Scientist: The target is an HPt domain-containing protein from Eubacteriales.

Target sequence: MKDTARTVLTEAGINVDTALKRFLDDEEMYFEFLNSFVEDTLMSRLKQAVQNGSVDDAFEAAHALKGLCANLSIDSMSKMIVPMVEILRDRSMEGIPEDFKGLSQTYENVCTAITKVCTVQ

Starting binder: SSARELRRLARRLARKAEKNPGIQEDEVINIMEMYFNLLGNPEAAERLLERGIREYEKALRRIRRRRRR

Predicted complex (target, then binder):
Amino acid sequence: MKDTARTVLTEAGINVDTALKRFLDDEEMYFEFLNSFVEDTLMSRLKQAVQNGSVDDAFEAAHALKGLCANLSIDSMSKMIVPMVEILRDRSMEGIPEDFKGLSQTYENVCTAITKVCTVQ
Amino acid sequence: SSARELRRLARRLARKAEKNPGIQEDEVINIMEMYFNLLGNPEAAERLLERGIREYEKALRRIRRRRRR
Repeated sequence: MKDTARTVLTEAGINVDTALKRFLDDEEMYFEFLNSFVEDTLMSRLKQAVQNGSVDDAFEAAHALKGLCANLSIDSMSKMIVPMVEILRDRSMEGIPEDFKGLSQTYENVCTAITKVCTVQ
Repeated sequence: SSARELRRLARRLARKAEKNPGIQEDEVINIMEMYFNLLGNPEAAERLLERGIREYEKALRRIRRRRRR
């Protein structure tokens, strides 16, 4: 992996070394999974659930997104979504719209970083 | 299709495992689980994972037979 790609991903809060071990040191495969994350619909589904006030839909989307972020080692998002999942598990929407705004900003930063790395590579 | 992509992933993982005997089956299964998390279809995920494991094992056996001939 180029040093610039590692720096861009790390600055977005991705634990590259942990992820590469999980992907058998296959950088091309890891980048393919990161691109799939950018194209994934879970974040838009979470947005819609929060807008609709649907705690069950929000929990389902947030719980799936938590798993995906953990698998890709996107630590910056994981630390935000983990507490959101616990609030939603208790069937509460308290603080969720505000939490989602922060998560959404981080998500945009992460997706920008992934796109930069995959376009240059 | 998802089935074609799964087969491609399974064959790629079998080639890596053949070249590196240190790769454990659990590590391969974890990558396949990550693929299914990206599909966002938990109801189908178990069936697709079982199919992926079978494709991986089949590909690995095929590679090993050709090596020994």

Every structure and outcome here is a computed prediction, not a measurement.

Evaluate R12→K + I31→E + Y35→I in the binder. R12 forms salt bridges with target D26, E28 and E32 and touches M29. I31 rests on target F23, L24, M29 and F33, and Y35 on F33.

Colleague: Predicted affinity falls sharply, so the start remains the reference. No reliable bound arrangement emerges. Putting charged glutamate against a hydrophobic patch is a likely cause, though the other mutations may contribute.

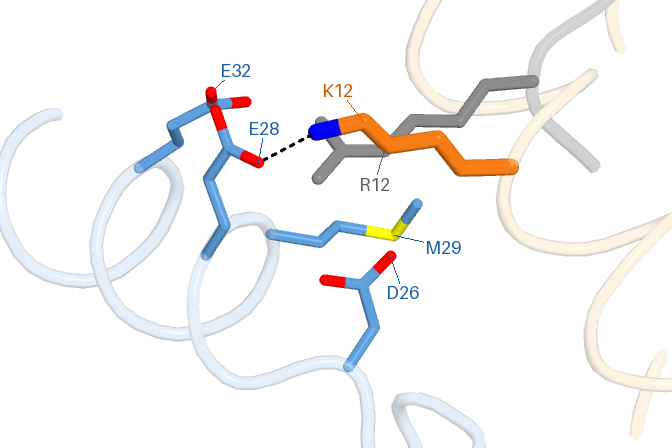
R12→K near target D26, E28, M29 and E32, with the old side chain gray, the new one orange and target residues blue. Here and below, any dashes link polar atoms that lie close in one sampled model; the text counts only contacts that most of the models share.

Scientist: Would M34→L + L38→F + A45→R make binding worse or better? M34 touches target R22, F23, F33 and N71; L38 touches F33, S36 and L68; A45 has no steady partner.

Colleague: Better, by prediction, and this becomes the reference. L34 gives up only R22, while F38 adds target F37 and D40. R45 makes no lasting contact. The broader ring plausibly covers more surface, but no mutation is isolated.

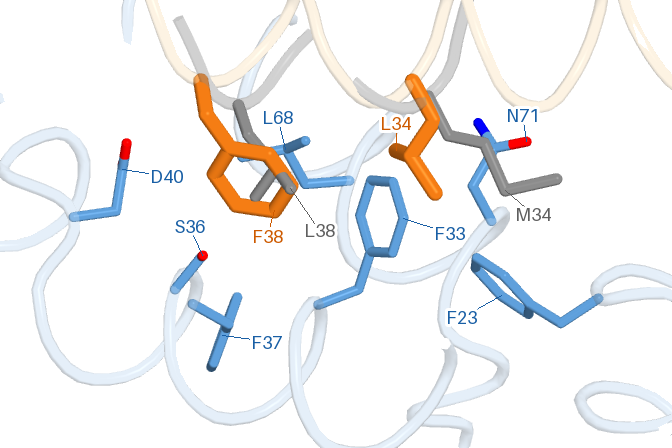
L38→F and M34→L with target F23, F33, S36, F37, D40, L68 and N71.

Scientist: Assess whether I23→A + I31→M + L34→Y damages binding. I23 touches target L24, I31 sits on the hydrophobic patch, and L34 meets F23, F33 and N71.

Colleague: It does; predicted binding suffers badly, with no convincing placement. Methionine is still hydrophobic and tyrosine largely so, which suggests shape matters too. Alanine may also leave target L24 less covered.

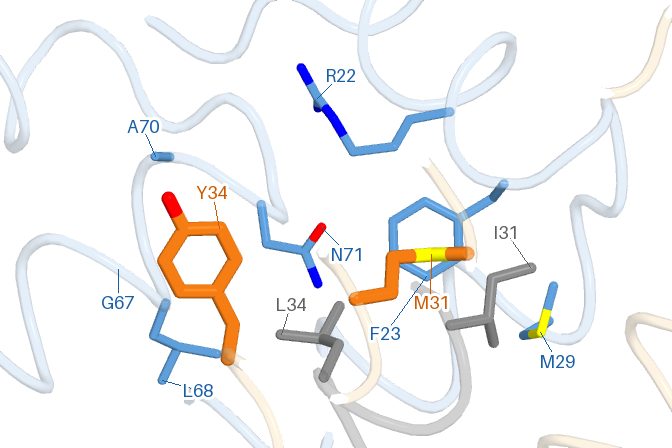
L34→Y and I31→M near target R22, F23, M29, L68 and N71.

Scientist: Does R12→K + K16→V + F38→L lose or gain affinity? R12 pairs with the target's acidic cluster, K16 touches L24 and bridges to D26, and F38 spans F33, S36, F37, D40 and L68.

Colleague: It loses predicted affinity. K12 keeps its bridges to target D26 and E28 but loses E32 and the packing on E28 and M29. V16 keeps its packing without the bridge, and L38 misses D40. Arginine's broad charged tip probably engages several acids more easily than lysine's.

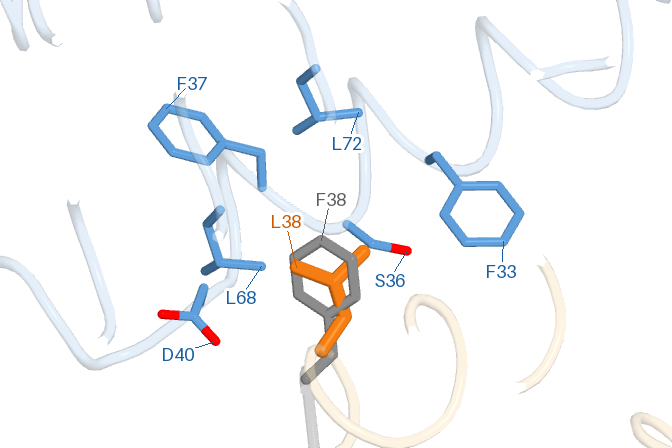
F38→L with target F33, S36, F37, D40, L68 and L72.

Scientist: Does R8→H + L9→I + R12→I bind more tightly or more loosely? R8 has no steady partner, L9 grazes target M29, and R12 holds the acidic cluster.

Colleague: Far more loosely, the prediction says, and the binder's position is uncertain. Isoleucine at 12 cannot form salt bridges, which may be the main cost.

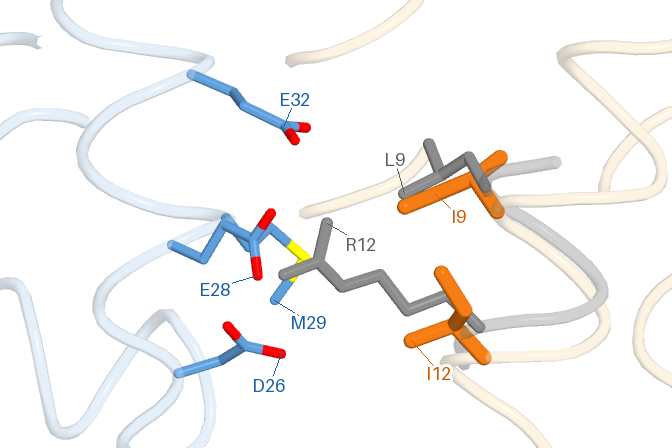
R12→I and L9→I near target D26, E28, M29 and E32.

Scientist: Evaluate I31→D + L34→Q. Both original residues lie against target F23 and F33.

Colleague: Expected affinity drops steeply, without a trustworthy complex. Burying polar groups there would probably strip away their water while offering few hydrogen bonds in return.

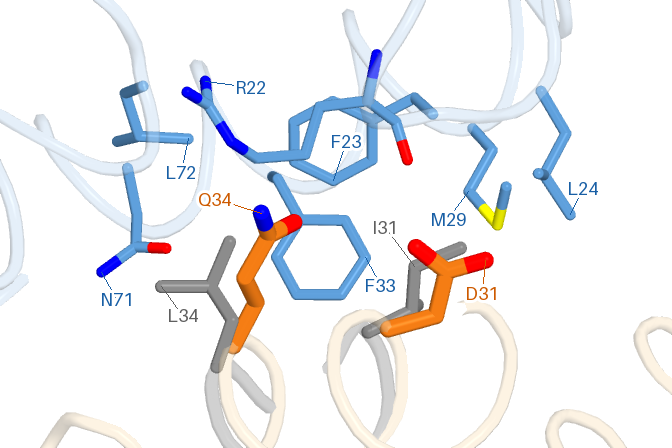
I31→D and L34→Q overlaid on the reference pose, near target F23, L24, M29, F33 and N71.

Scientist: Would K16→I + L34→A + R69→Q be worse or better? K16 contacts target L24 and D26, L34 contacts F23, F33 and N71, and R69 has no regular partner.

Colleague: Worse, as modelled. I16 retains the packing but not the salt bridge, A34 loses target F23, and Q69 stays free. Alanine may be too small for its site, though the lost charge could also matter.

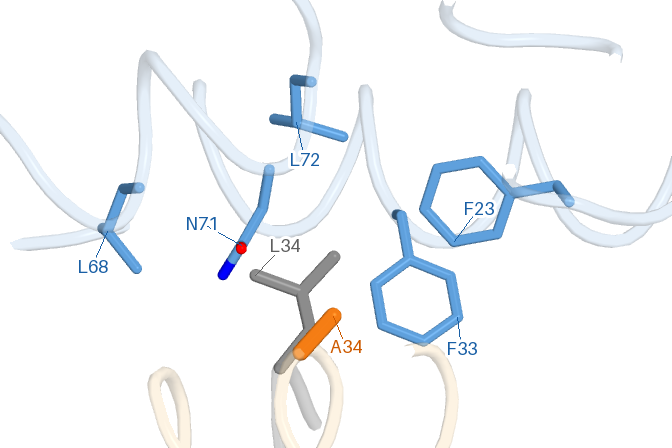
L34→A with target F23, F33, L68, N71 and L72.

Scientist: Assess whether I29→V + L39→H damages binding. Neither binder residue touches the target consistently.

Colleague: It doesn't; predicted binding improves, making this the reference. H39 forms a hydrogen bond to target S36, while V29 remains out of contact. A polar partner for the serine hydroxyl is the likeliest explanation, although valine could act indirectly.

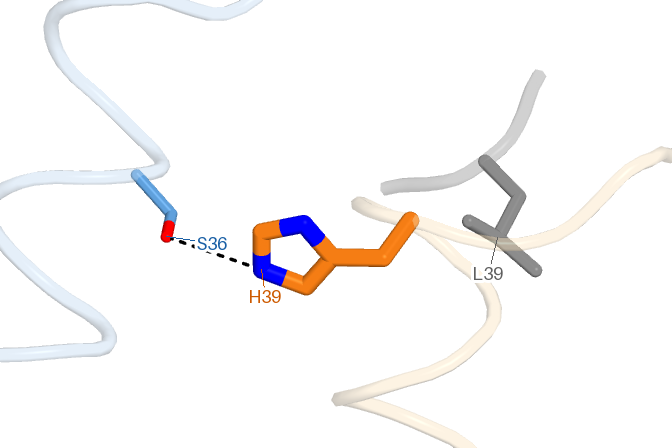
L39→H with target S36.

Scientist: Does L9→I + L13→M + L34→Y lose or gain affinity? L9 brushes target M29, L13 rests on it, and L34 meets F23, F33 and N71.

Colleague: It loses a great deal of predicted affinity. M13 adds target L24, Y34 adds R22, and elsewhere R12 packs against E28 and F38 against L72. But I9 loses contact, and R12 loses its bridge to E32. Bulky tyrosine may shift the fit; extra contacts need not mean a better interface.

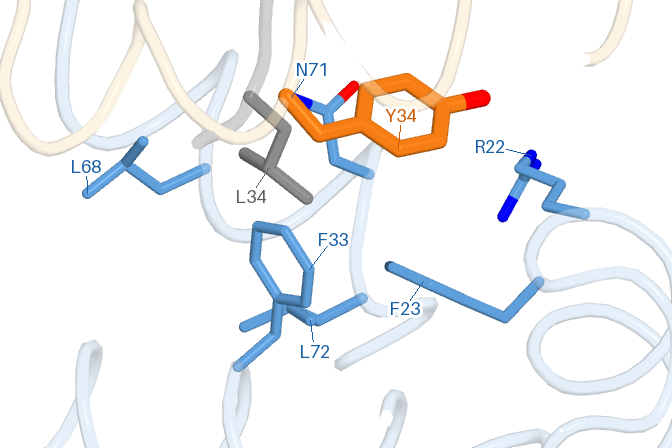
L34→Y with target R22, F23, F33, L68, N71 and L72.

Scientist: Does L9→Y + L13→I bind more tightly or more loosely? Both leucines face target M29, L9 only lightly.

Colleague: Much more loosely, by prediction. Y9 reaches target M29 and F33 and hydrogen-bonds to E32. However, I13 leaves M29 and only grazes L24, and binder K16 loses its bridge to D26. The large ring or the changed branching may displace the first helix.

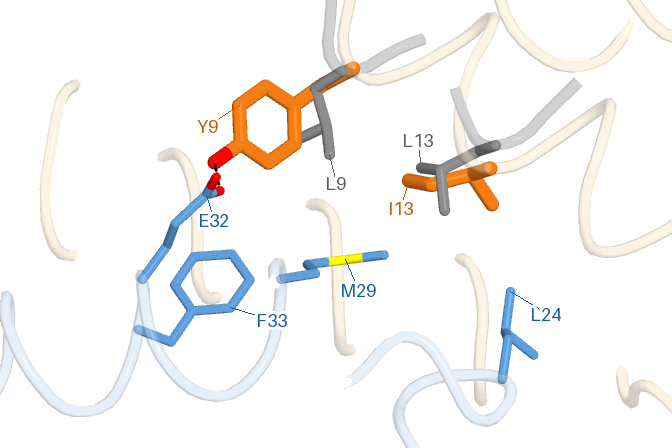
L9→Y and L13→I with target L24, M29, E32 and F33.

Scientist: Evaluate R12→H + I23→S + I31→E. R12 pairs with the target's acids, I23 touches L24, and I31 covers the hydrophobic patch.

Colleague: Computed affinity decreases greatly, and no dependable binding mode appears. Histidine is shorter and mostly neutral, while serine and glutamate replace hydrophobic side chains, so both kinds of interaction probably suffer.

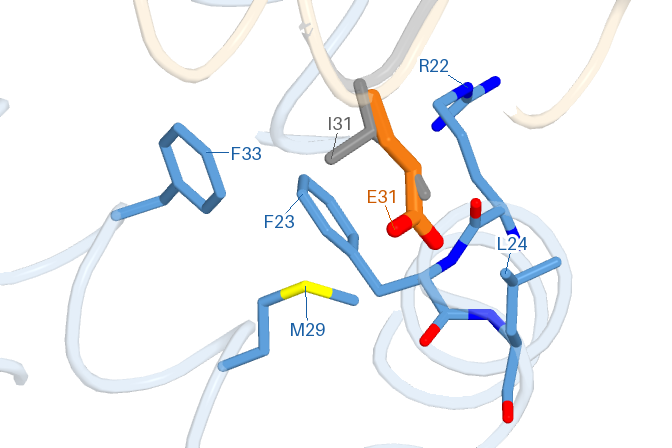
I31→E overlaid on the reference pose, near target R22, F23, L24, M29 and F33.

Scientist: Would K16→I + N37→A + R51→P be worse or better? K16 packs against target L24 and D26 and bridges to D26. N37 grazes L68, and R51 has no steady partner.

Colleague: Better in the prediction, so all are carried forward. I16 keeps the packing, A37 brushes target D40 and L68, and binder F38 gains L72. P51 makes no steady contact, and proline usually disrupts helices, so its role is unclear. The bridge from 16 appears dispensable, which points toward L34→A in the earlier design containing K16→I.

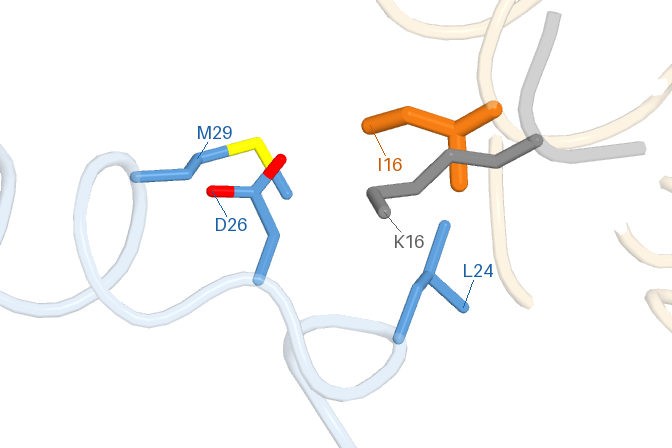
K16→I with target L24, D26 and M29.

Scientist: Assess whether I16→F + L34→A damages binding. I16 touches target L24 and D26; L34 touches F23, F33 and N71.

Colleague: It does; modelled binding suffers heavily. F16 loses target L24, A34 loses N71, and F38 slips off D40. The ring may fit poorly, and alanine again seems to underfill its site.

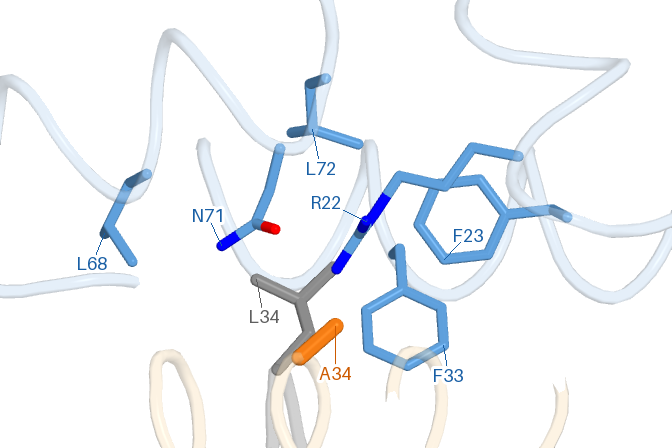
L34→A with target R22, F23, F33, L68, N71 and L72.

Scientist: Does E18→L + N41→R + R69→L lose or gain affinity? None of these binder residues has a steady target contact.

Colleague: It loses predicted affinity. The replacements make no steady contacts either, so the interface doesn't explain this result.

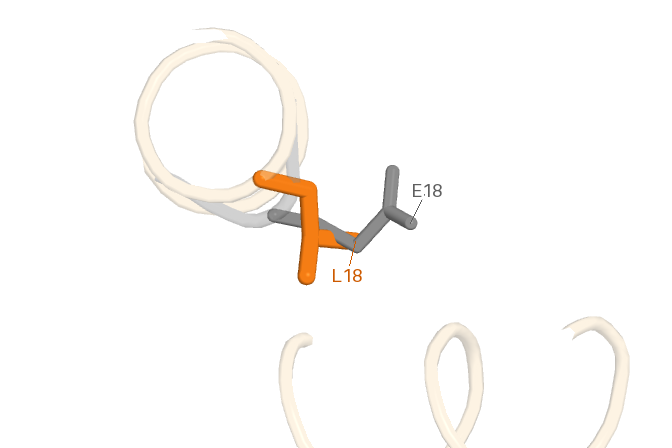
E18→L, with no target residue close enough to draw.

Scientist: Does L6→A + E27→Q + R69→L bind more tightly or more loosely? Only E27 has a regular partner, target L24.

Colleague: Neither; it is expected to bind about as well, and the reference stays. Q27 still touches L24, suggesting that the side chain's shape matters more than its charge.

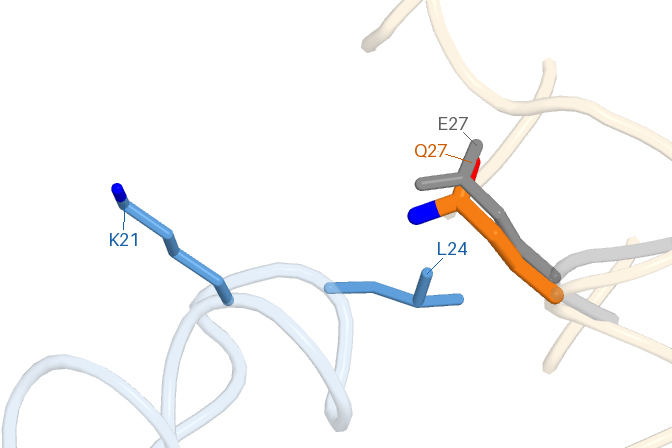
E27→Q with target K21 and L24.

Scientist: Evaluate L9→M + R12→Y + Y35→L. L9 grazes target M29, R12 touches it and bridges to D26 and E32, and Y35 rests on F33.

Colleague: Predicted affinity decreases sharply, leaving the complex poorly defined. Tyrosine cannot replace arginine's charge, and losing the ring at 35 may add to the cost.

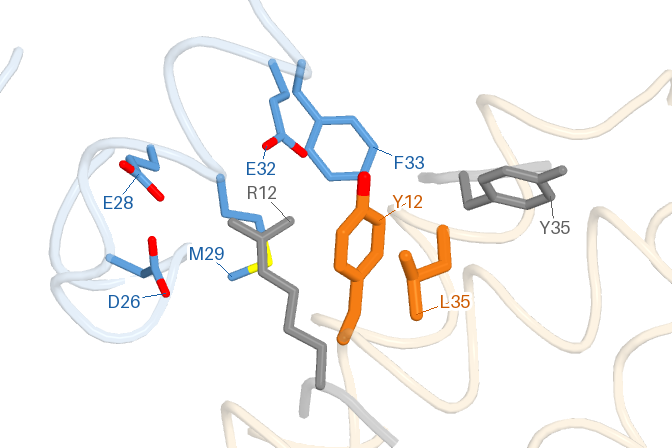
R12→Y and Y35→L overlaid on the reference pose, near target D26, E28, M29, E32 and F33.

Scientist: Would Y35→F + K58→R be worse or better? Y35 touches target F33, and K58 has no steady partner.

Colleague: Neither, by prediction, so the reference stands. F35 keeps the F33 contact, although binder F38 loses target L72. The tyrosine hydroxyl appears unnecessary.

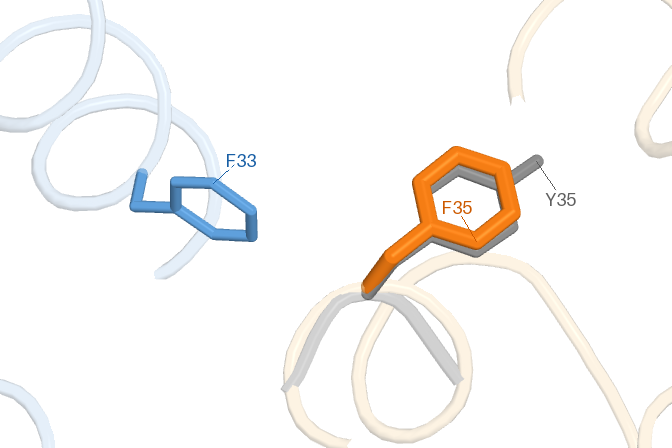
Y35→F with target F33.

Scientist: Assess whether I16→M + E27→V + I31→T damages binding. I16 touches target L24 and D26, E27 touches L24, and I31 covers F23, L24, M29 and F33.

Colleague: It does; expected binding suffers greatly. M16 adds target M29, but V27 leaves L24 and merely brushes R22, and T31 keeps only F33. Smaller, polar threonine probably leaves the patch poorly covered.

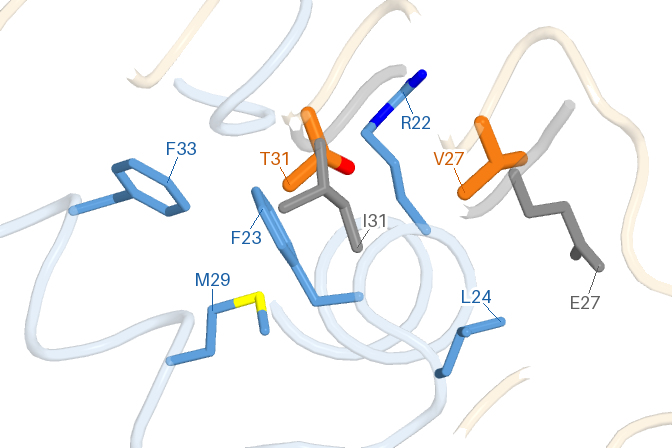
I31→T and E27→V with target R22, F23, L24, M29 and F33.

Scientist: Which design is best overall, and what does this target want?

Colleague: The best carries K16→I + I29→V + M34→L + N37→A + L38→F + L39→H + A45→R + R51→P. It is predicted to bind far better than the start, with a confidently modelled interface.

Final binder: SSARELRRLARRLARIAEKNPGIQEDEVVNIMELYFAFHGNPEARERLLEPGIREYEKALRRIRRRRRR

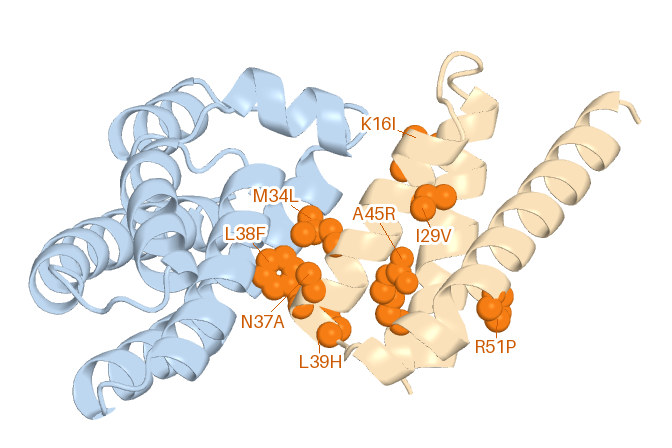
The final complex, with the target pale blue, the binder pale orange and side chains changed from the start as orange spheres.

Colleague: The predictions favor a well-fitted hydrophobic face on the binder's second helix: I31 over target F23, L24, M29 and F33, L34 against F23, F33 and N71, and an aromatic ring at 35 beside F33. F38 extends that face toward target F37, D40, L68 and L72, and H39 offers S36 a hydrogen bond.

On the first helix, they favor R12 for target D26 and E32, and L13 for M29. Binder I16, I23 and either glutamate or glutamine at 27 surround target L24.

They argue against replacing R12, putting polar or charged residues at 31, using alanine, glutamine or tyrosine at 34, and perhaps adding rings at 9 or 16. Because mutations come in groups, these preferences for individual positions remain inferences.